The target is a phage tail protein from Flavobacteriales.

Target sequence: MYKYIILIAILLLVACKSETKKDTNETVKDEITEITTNVKPKGNTTYLCKINDIDWAYTKASGILSTHAKTKKRTALITFKKKLEKGSEHLQLTYDADTFQLIAASLQLKFPKKDGSLFTCYYDLKPETRKRHPESELSGSIDLSNASSASGTAEIKNLNINYEKENLKNLENAVLTITGLKFENIGYSDTDNLFK

Starting nanobody, numbered sequentially like the target: QVQLVESGGGSAQPGGSLRLSCAVSGSSFSILSAGWFRQAPGKQRELVARIIKSGGKINYADSVKGRFTISRDNGWNTVYLQSNSLKPEDSAVYYCNVYVFSLDELLIVQYWGQGTQVTVSS

This is the structural model for those sequences.
Amino acid sequence: MYKYIILIAILLLVACKSETKKDTNETVKDEITEITTNVKPKGNTTYLCKINDIDWAYTKASGILSTHAKTKKRTALITFKKKLEKGSEHLQLTYDADTFQLIAASLQLKFPKKDGSLFTCYYDLKPETRKRHPESELSGSIDLSNASSASGTAEIKNLNINYEKENLKNLENAVLTITGLKFENIGYSDTDNLFK
Amino acid sequence: QVQLVESGGGSAQPGGSLRLSCAVSGSSFSILSAGWFRQAPGKQRELVARIIKSGGKINYADSVKGRFTISRDNGWNTVYLQSNSLKPEDSAVYYCNVYVFSLDELLIVQYWGQGTQVTVSS
């Protein structure tokens, strides 16, 4: 019964295991890999957007649709992951599933520190943080008319690094502008229907 | 990676109560549902109770409705099963189960605990 919902998510990702379980603190386990500083993608990529005029592409993408238990607000979260030789980068977009408008964005990107080593830089633009950053804007829409695949757009301007700005080798990376973001046919699951 | 640790199992008399707990820990995931399953000797594992985070829906097996209550803390760090009016047929190994959206894999993945024994004397 539940295989269809799981299979939709699986069909959009590299082969994943639904885990058989064991009885002793055992969980379904996948390989765990620690990551070096090289930012070369591991695997085939799909172009998504420009970030500060530099092309960005992902290796995996997936979405979930959820309902907030108290407010009953429905949202679609679309996650794009670029797998690297070590670690990964993420770009996440949150859309209002009733108005279809982009309402939040979150990025995790790797940039050099002043000593040349890489670190993960976090960027968020959410309703609760927008008052601190009136210069920051986002727009875009999602098409959820297909029950299992999503297409959409995004434009994000002046997205500030959350913290550790002083560690950046290149201060231009403290503020991101994302342009030309367009995706088609990203699989998603409605988690209200996880078990029908 | 997600880890599940059950506790609160043991022996009870008919009509008694036990409270099962499942500690949920790990990183890089979002909980989608949490629940309890049980397996008695010679029987298939069966759903006892489940909370679905989206929308907040709760499901119970018919055999435990009105007697068992599933709950969780606000952060979904612990899931509970309050098991009242216990019967000998409730004797089983009880397993915690979660479904998560894994940010490392971009997949819905399920995890199982190791199980905790509940024994109700006949």

Every structure here, and every gain, loss or tie in binding, is a computed estimate rather than a measurement.

## Positions 33, 56 and 101

What do the binder substitutions Ser33Ile, Gly56Val and Phe101Ala together do to binding? They are predicted to weaken it sharply. In the starting design, our baseline, Ser33 in CDR1 rests against the target's Phe195, Gly56 in CDR2 grazes its Ala69, and Phe101 in CDR3 covers its Ser62 and Ile64. The mutant cannot be placed reliably on the target. Added bulk at the first two sites could hurt, as could losing the ring at the third.

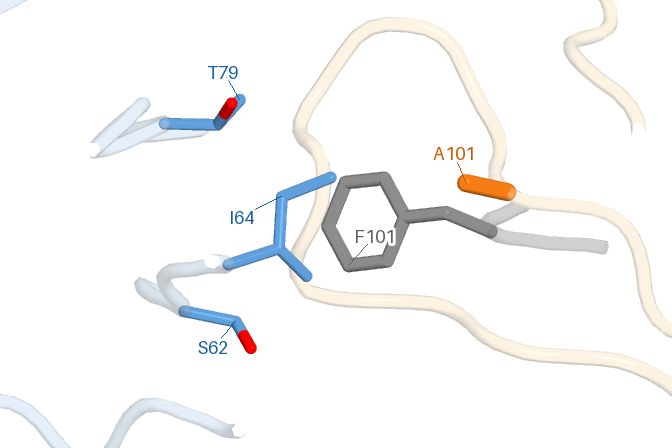
Phe101Ala laid onto the baseline pose by target Ser62, Ile64 and Thr79, with the old side chain gray, the new one orange and target residues blue. Each close-up shows one of several predicted models, with close polar atoms joined by dashes; the description keeps to bonds found in a majority of the models.

## Position 110

Should you prioritize Gln110Tyr when choosing binders to make? No, predicted binding falls steeply. This CDR3 glutamine has no lasting contact with the target, and the tyrosine mutant yields no trustworthy model of the complex, so the contacts leave the drop unexplained.

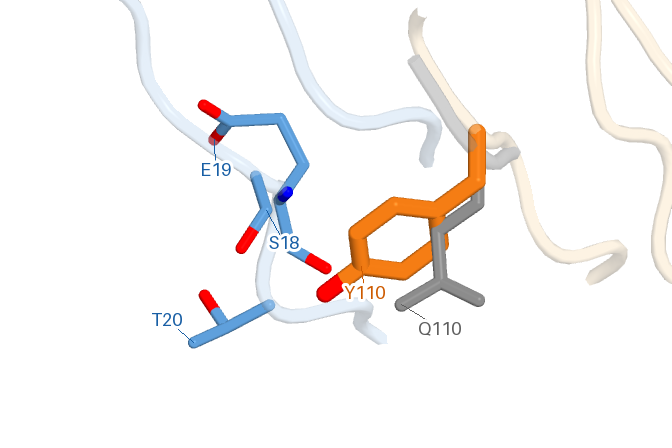
Gln110Tyr laid onto the baseline pose, with target Ser18, Glu19 and Thr20.

## Position 111

How does binding shift, if at all, with Tyr111Ile? It shifts downward in the prediction. Neither side chain at this CDR3 position touches the target consistently, yet the binder settles differently. The tyrosine may help support the loop, though the contacts cannot show that.

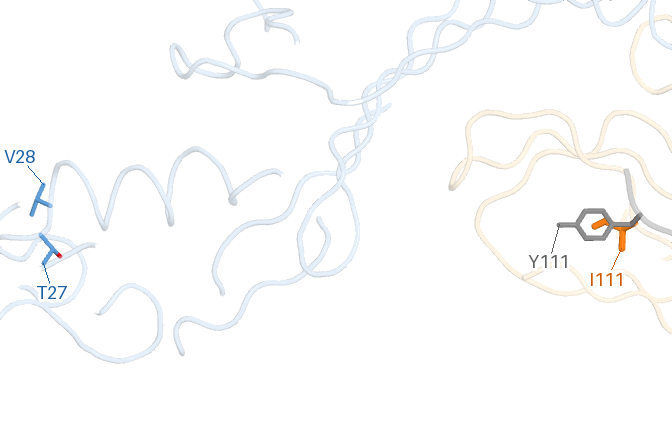
Tyr111Ile with target Thr27 and Val28.

## Positions 50, 105 and 106

Are Arg50Trp, Glu105Leu and Leu106Met together predicted to strengthen or weaken binding? They are predicted to weaken it. In CDR2, Trp50 keeps the arginine's contact with target Phe195 and adds a hydrogen bond to the backbone of Leu194. In CDR3, Leu105 only brushes target Lys60, where the glutamate lay near both Lys60 and Lys81. Met106 keeps the leucine's target neighbors, Lys60, Ala61, Thr79 and Lys81, and adds Ser62.

As the binder moves, its Leu47 reaches target Phe195, but Ser33 and Ile52 leave that ring and Ser54 loses its hydrogen bond to target Thr191. The new contacts apparently do not cover the losses.

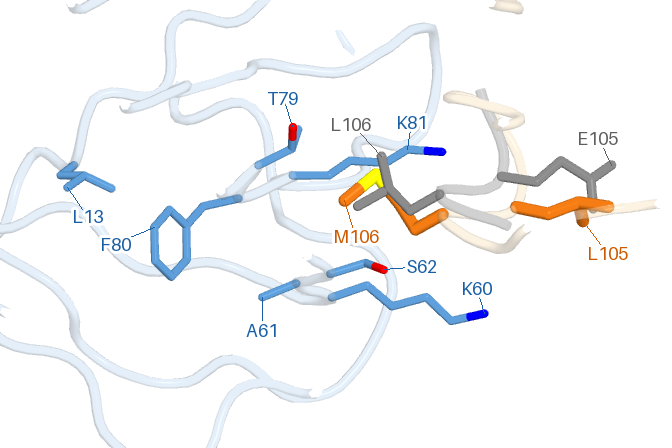
Leu106Met and Glu105Leu with target residues including Lys60, Ser62, Thr79 and Lys81.

## Position 108

Is Ile108Glu bad news for binding? Yes, modelled binding suffers badly. Ile108 in CDR3 lies against the target's Leu194, whereas the glutamate hardly reaches it and the binder repositions. The likely cause is that a charged carboxylate, which prefers water, makes a poor partner for a leucine.

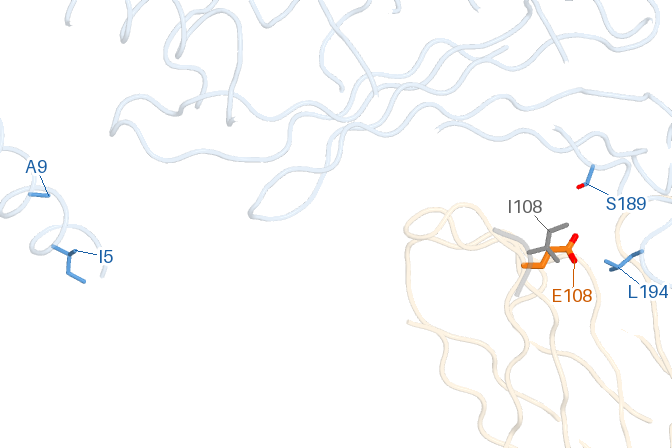
Ile108Glu with target Ile5, Ala9, Ser189 and Leu194.

## Positions 50 and 54

Does the pairing of Arg50Phe and Ser54Ala count as affinity-enhancing, affinity-reducing or neutral? It is computed to be strongly affinity-reducing. Baseline Arg50 leans on target Phe195, while Ser54 in CDR2 hydrogen-bonds to target Thr191, Asp192 and the backbone of Thr67. No dependable pose emerges for the mutant. Alanine lacks the hydroxyl that suits this polar patch, but the phenylalanine could also be responsible.

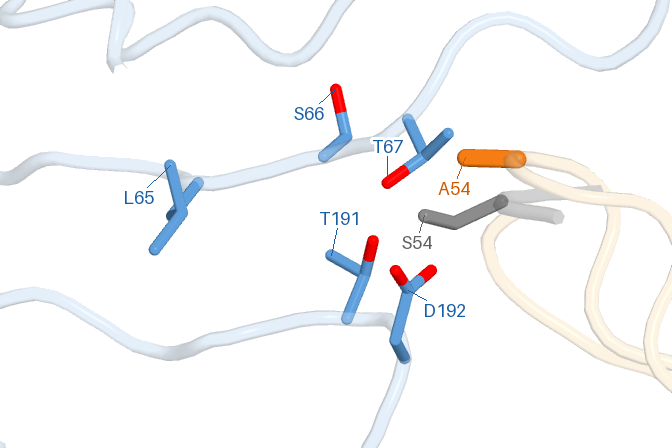
Ser54Ala with target Leu65, Ser66, Thr67, Thr191 and Asp192.

## Position 106

What does Leu106Val do to binding? It strengthens predicted binding, and this mutant becomes the baseline. Valine keeps the leucine's contacts with target Lys60, Ala61, Thr79 and Lys81, and now also meets Ser62, forming a backbone hydrogen bond there. The binder adjusts so that its Phe101 trades target Ser62 for Thr79 and its Leu103 reaches target His90. The shorter side chain plausibly lets CDR3 sit closer to the target's strand.

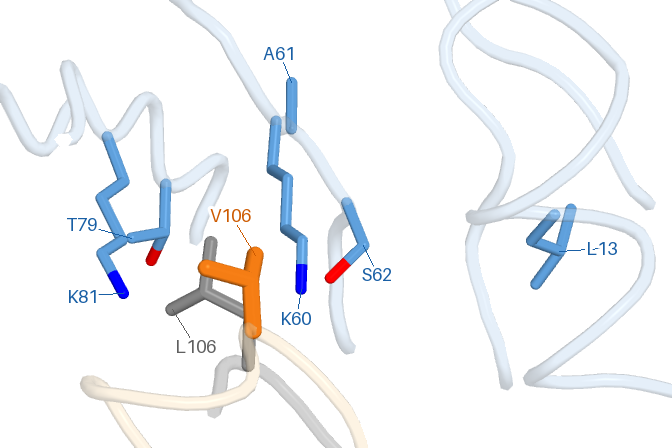
Leu106Val with target residues including Lys60, Ala61, Ser62, Thr79 and Lys81.

## Positions 33 and 55

Should a mutant with Ser33Gly and Gly55Ser move up your list? Yes, expected binding rises, and both substitutions join the baseline. Gly33 retains only a glancing contact with target Phe195. Ser55 in CDR2 preserves the glycine's backbone hydrogen bond with target Thr67 and gives up one to Lys72, while nestling against Thr67 and hydrogen-bonding to Asp192.

In the altered pose, the binder's framework Phe37 meets target Phe195 and Arg50 bonds to the backbone of Asp192, though Ser54 loses its own bond to Asp192. Extra room for the ring and the new hydroxyl could each contribute.

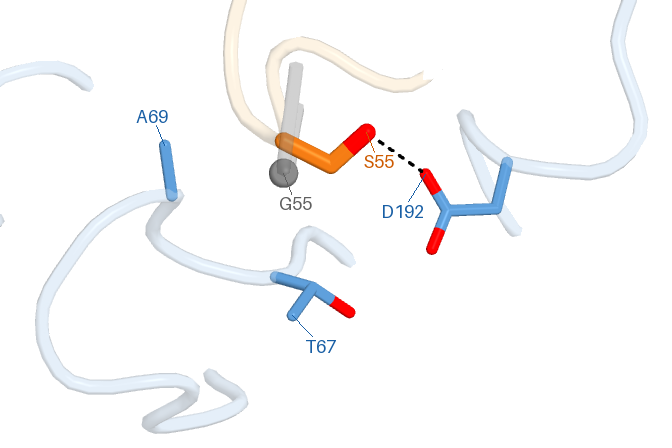
Gly55Ser with target Thr67, Ala69 and Asp192, the old binder laid onto the new pose.

## Positions 53, 99 and 104

Which way does binding move with Lys53Ala, Tyr99Ala and Asp104Glu? The prediction moves upward, and all three are carried forward. Position 53 in CDR2 has no regular target partner before or after. In CDR3, Ala99 still touches target Leu194 and Phe195 as the tyrosine did, and Glu104 adds a salt bridge with target Lys81 to the existing backbone hydrogen bond.

Nearby, binder Gln110 gains contact with target Phe195, and Ile52 moves from Phe195 to Leu194. Glutamate's longer reach and alanine's smaller bulk are both reasonable explanations, but neither is tested alone.

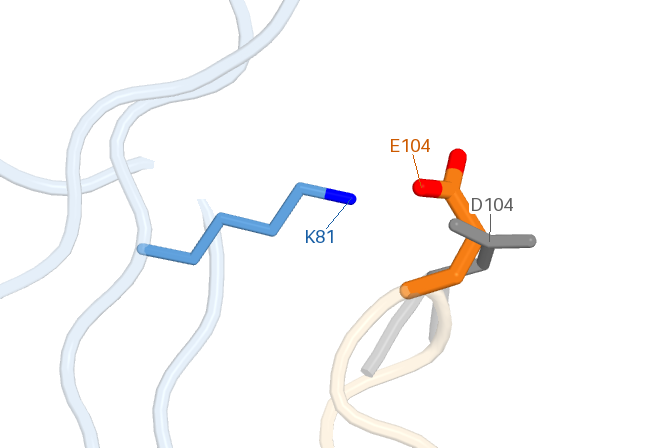
Asp104Glu with target Lys81.

## Serine at 57

Is Lys57Ser predicted to strengthen or weaken binding? Neither: predicted binding stays about the same, so the baseline stands. Lys57 in CDR2 lies against target Asp192 and forms a salt bridge with it, while serine makes no lasting contact. The charge pair seems to add little, perhaps because water competes for both partners.

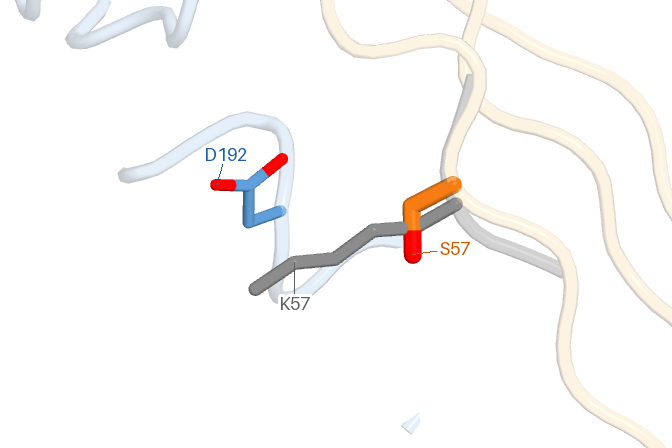
Lys57Ser with target Asp192.

## Isoleucine at 57

Does Lys57Ile spell trouble for binding? No, the prediction is neutral, and the lysine stays. Isoleucine still touches target Asp192 but cannot form the salt bridge, and binder Ile52 slips away from target Thr191. As with serine, the positive charge appears dispensable.

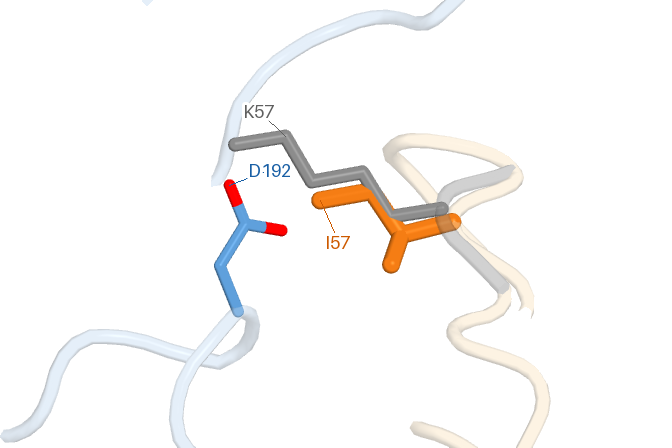
Lys57Ile with target Asp192.

## Positions 50, 52 and 54

How would you classify the combination of Arg50Ile, Ile52Thr and Ser54Gly? It is predicted to reduce affinity by a wide margin. Ile50 still meets target Phe195 but cannot replace the arginine's hydrogen bonds to the backbone of Asp192 and Leu194. Thr52 only skims target Thr191 and Asp192, where isoleucine sat snugly against both and against Leu194. Gly54 loses the serine's bonds to the backbone of target Thr67 and Ala69.

Binder Ser55 also lets go of the Thr67 backbone, and Lys57 ends up near the like-charged target Lys196. The loss probably reflects a general loosening of CDR2.

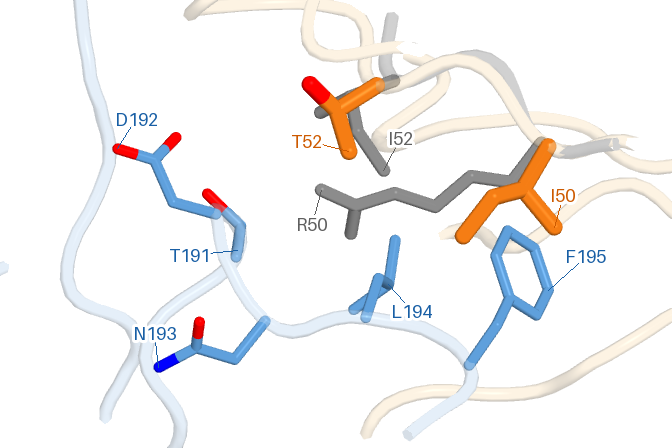
Arg50Ile and Ile52Thr with target Thr191, Asp192, Asn193, Leu194 and Phe195.

## Positions 28 and 57

What happens to binding when Ser28Gly accompanies Lys57Ile? Nothing notable: computed binding holds steady, and neither is kept. Position 28 in CDR1 stays clear of the target. Ile57 again touches target Asp192 without a salt bridge, and binder Ile52 again leaves target Thr191, so the glycine seems to add nothing.

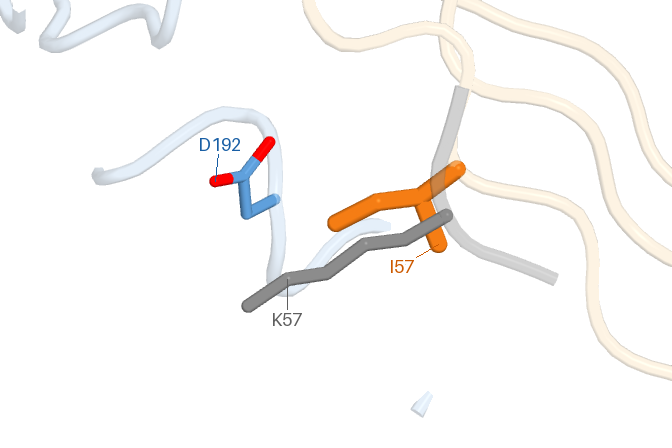
Lys57Ile with target Asp192.

## Positions 50, 106 and 108

Does a mutant with Arg50Phe, Val106Ile and Ile108Gln deserve priority? No, predicted binding drops heavily, and the complex cannot be modelled with any certainty. Phenylalanine cannot make Arg50's hydrogen bonds to the target backbone, isoleucine enlarges the residue beside target Ser62, and glutamine puts a polar group where Ile108 met target Ile64 and Leu194. That last change echoes Ile108Glu, but any of the three may contribute.

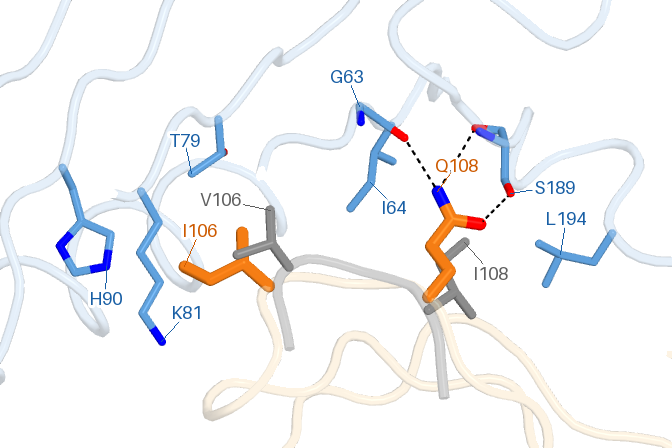
Val106Ile and Ile108Gln with target residues including Ile64, Thr79, Lys81 and Leu194.

## Position 28

Does binding shift with Ser28Gly alone? It doesn't shift appreciably in the model, and the baseline keeps its serine. Neither residue holds a contact with the target, and CDR1 appears to tolerate glycine's extra flexibility here.

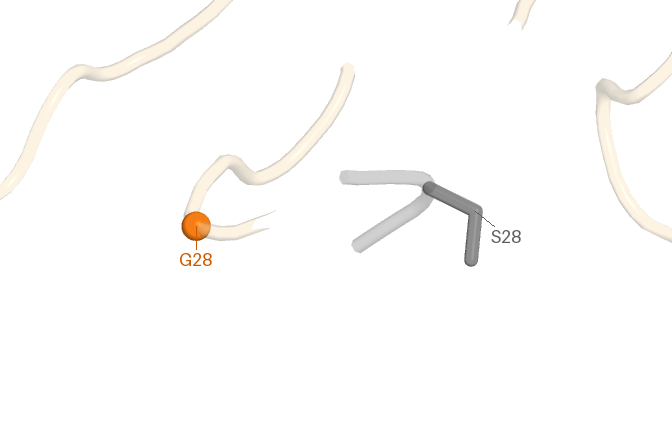
Ser28Gly with the old binder laid onto the new pose and no target residue close enough to draw.

## Positions 29 and 57

Are Phe29Asn and Lys57His together expected to strengthen or weaken binding? Neither: predicted binding is about level, so the baseline is unchanged. Position 29 in CDR1 has no stable target contact in either form. His57 replaces the salt bridge to target Asp192 with a hydrogen bond, and binder Ser54 regains one to target Thr191. Position 57 again looks permissive.

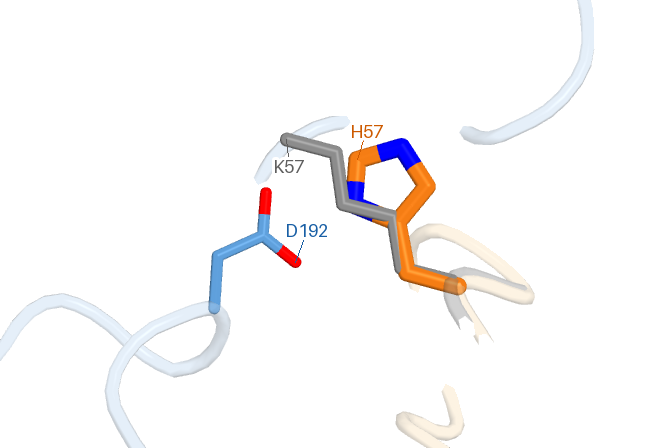
Lys57His with target Asp192.

## What the target wants

The best design carries Ser33Gly, Lys53Ala, Gly55Ser, Tyr99Ala, Asp104Glu and Leu106Val. It is predicted to bind far better than the starting nanobody, with a confidently modelled interface.

Final sequence: QVQLVESGGGSAQPGGSLRLSCAVSGSSFSILGAGWFRQAPGKQRELVARIIASSGKINYADSVKGRFTISRDNGWNTVYLQSNSLKPEDSAVYYCNVAVFSLEEVLIVQYWGQGTQVTVSS

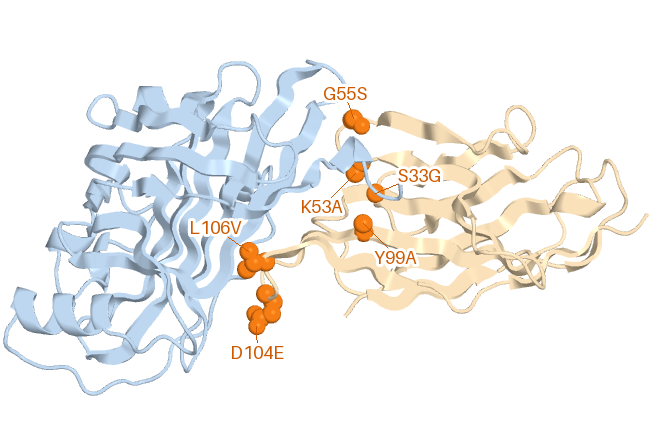
The final complex, with the target pale blue, the binder pale orange and side chains that differ from the start as orange spheres.

The predictions favor a roomy, largely nonpolar seat for the target's Leu194 and Phe195. Binder Phe37, Leu47, Arg50, Asn97, Ala99 and Gln110 surround the ring, while Ile52 and Ile108 meet the leucine. Keep position 108 hydrophobic. Small residues at 33 and 99 fit well, though each arrived with other substitutions.

Along the target's strands, the models prefer a compact valine at binder position 106, with its backbone bonded to target Ser62, and retain Phe101 against target Ile64 and Thr79. The acidic Glu104 and Glu105 pair with target Lys81 and Lys60, respectively.

In CDR2, the predictions favor hydrogen-bonding side chains: Arg50 for the backbone of target Asp192 and Leu194, and serines at 54 and 55 for the patch around target Thr67, Ala69 and Asp192. Every mutant replacing Arg50 or Ser54 fares worse, though none changes either alone.

Binder positions 28, 29 and 57 tolerate the changes tried, with no predicted gain. The substitutions to avoid are a charge at 108, tyrosine at 110 and isoleucine at 111. The last two show that a residue with no steady target contact can still matter to predicted binding.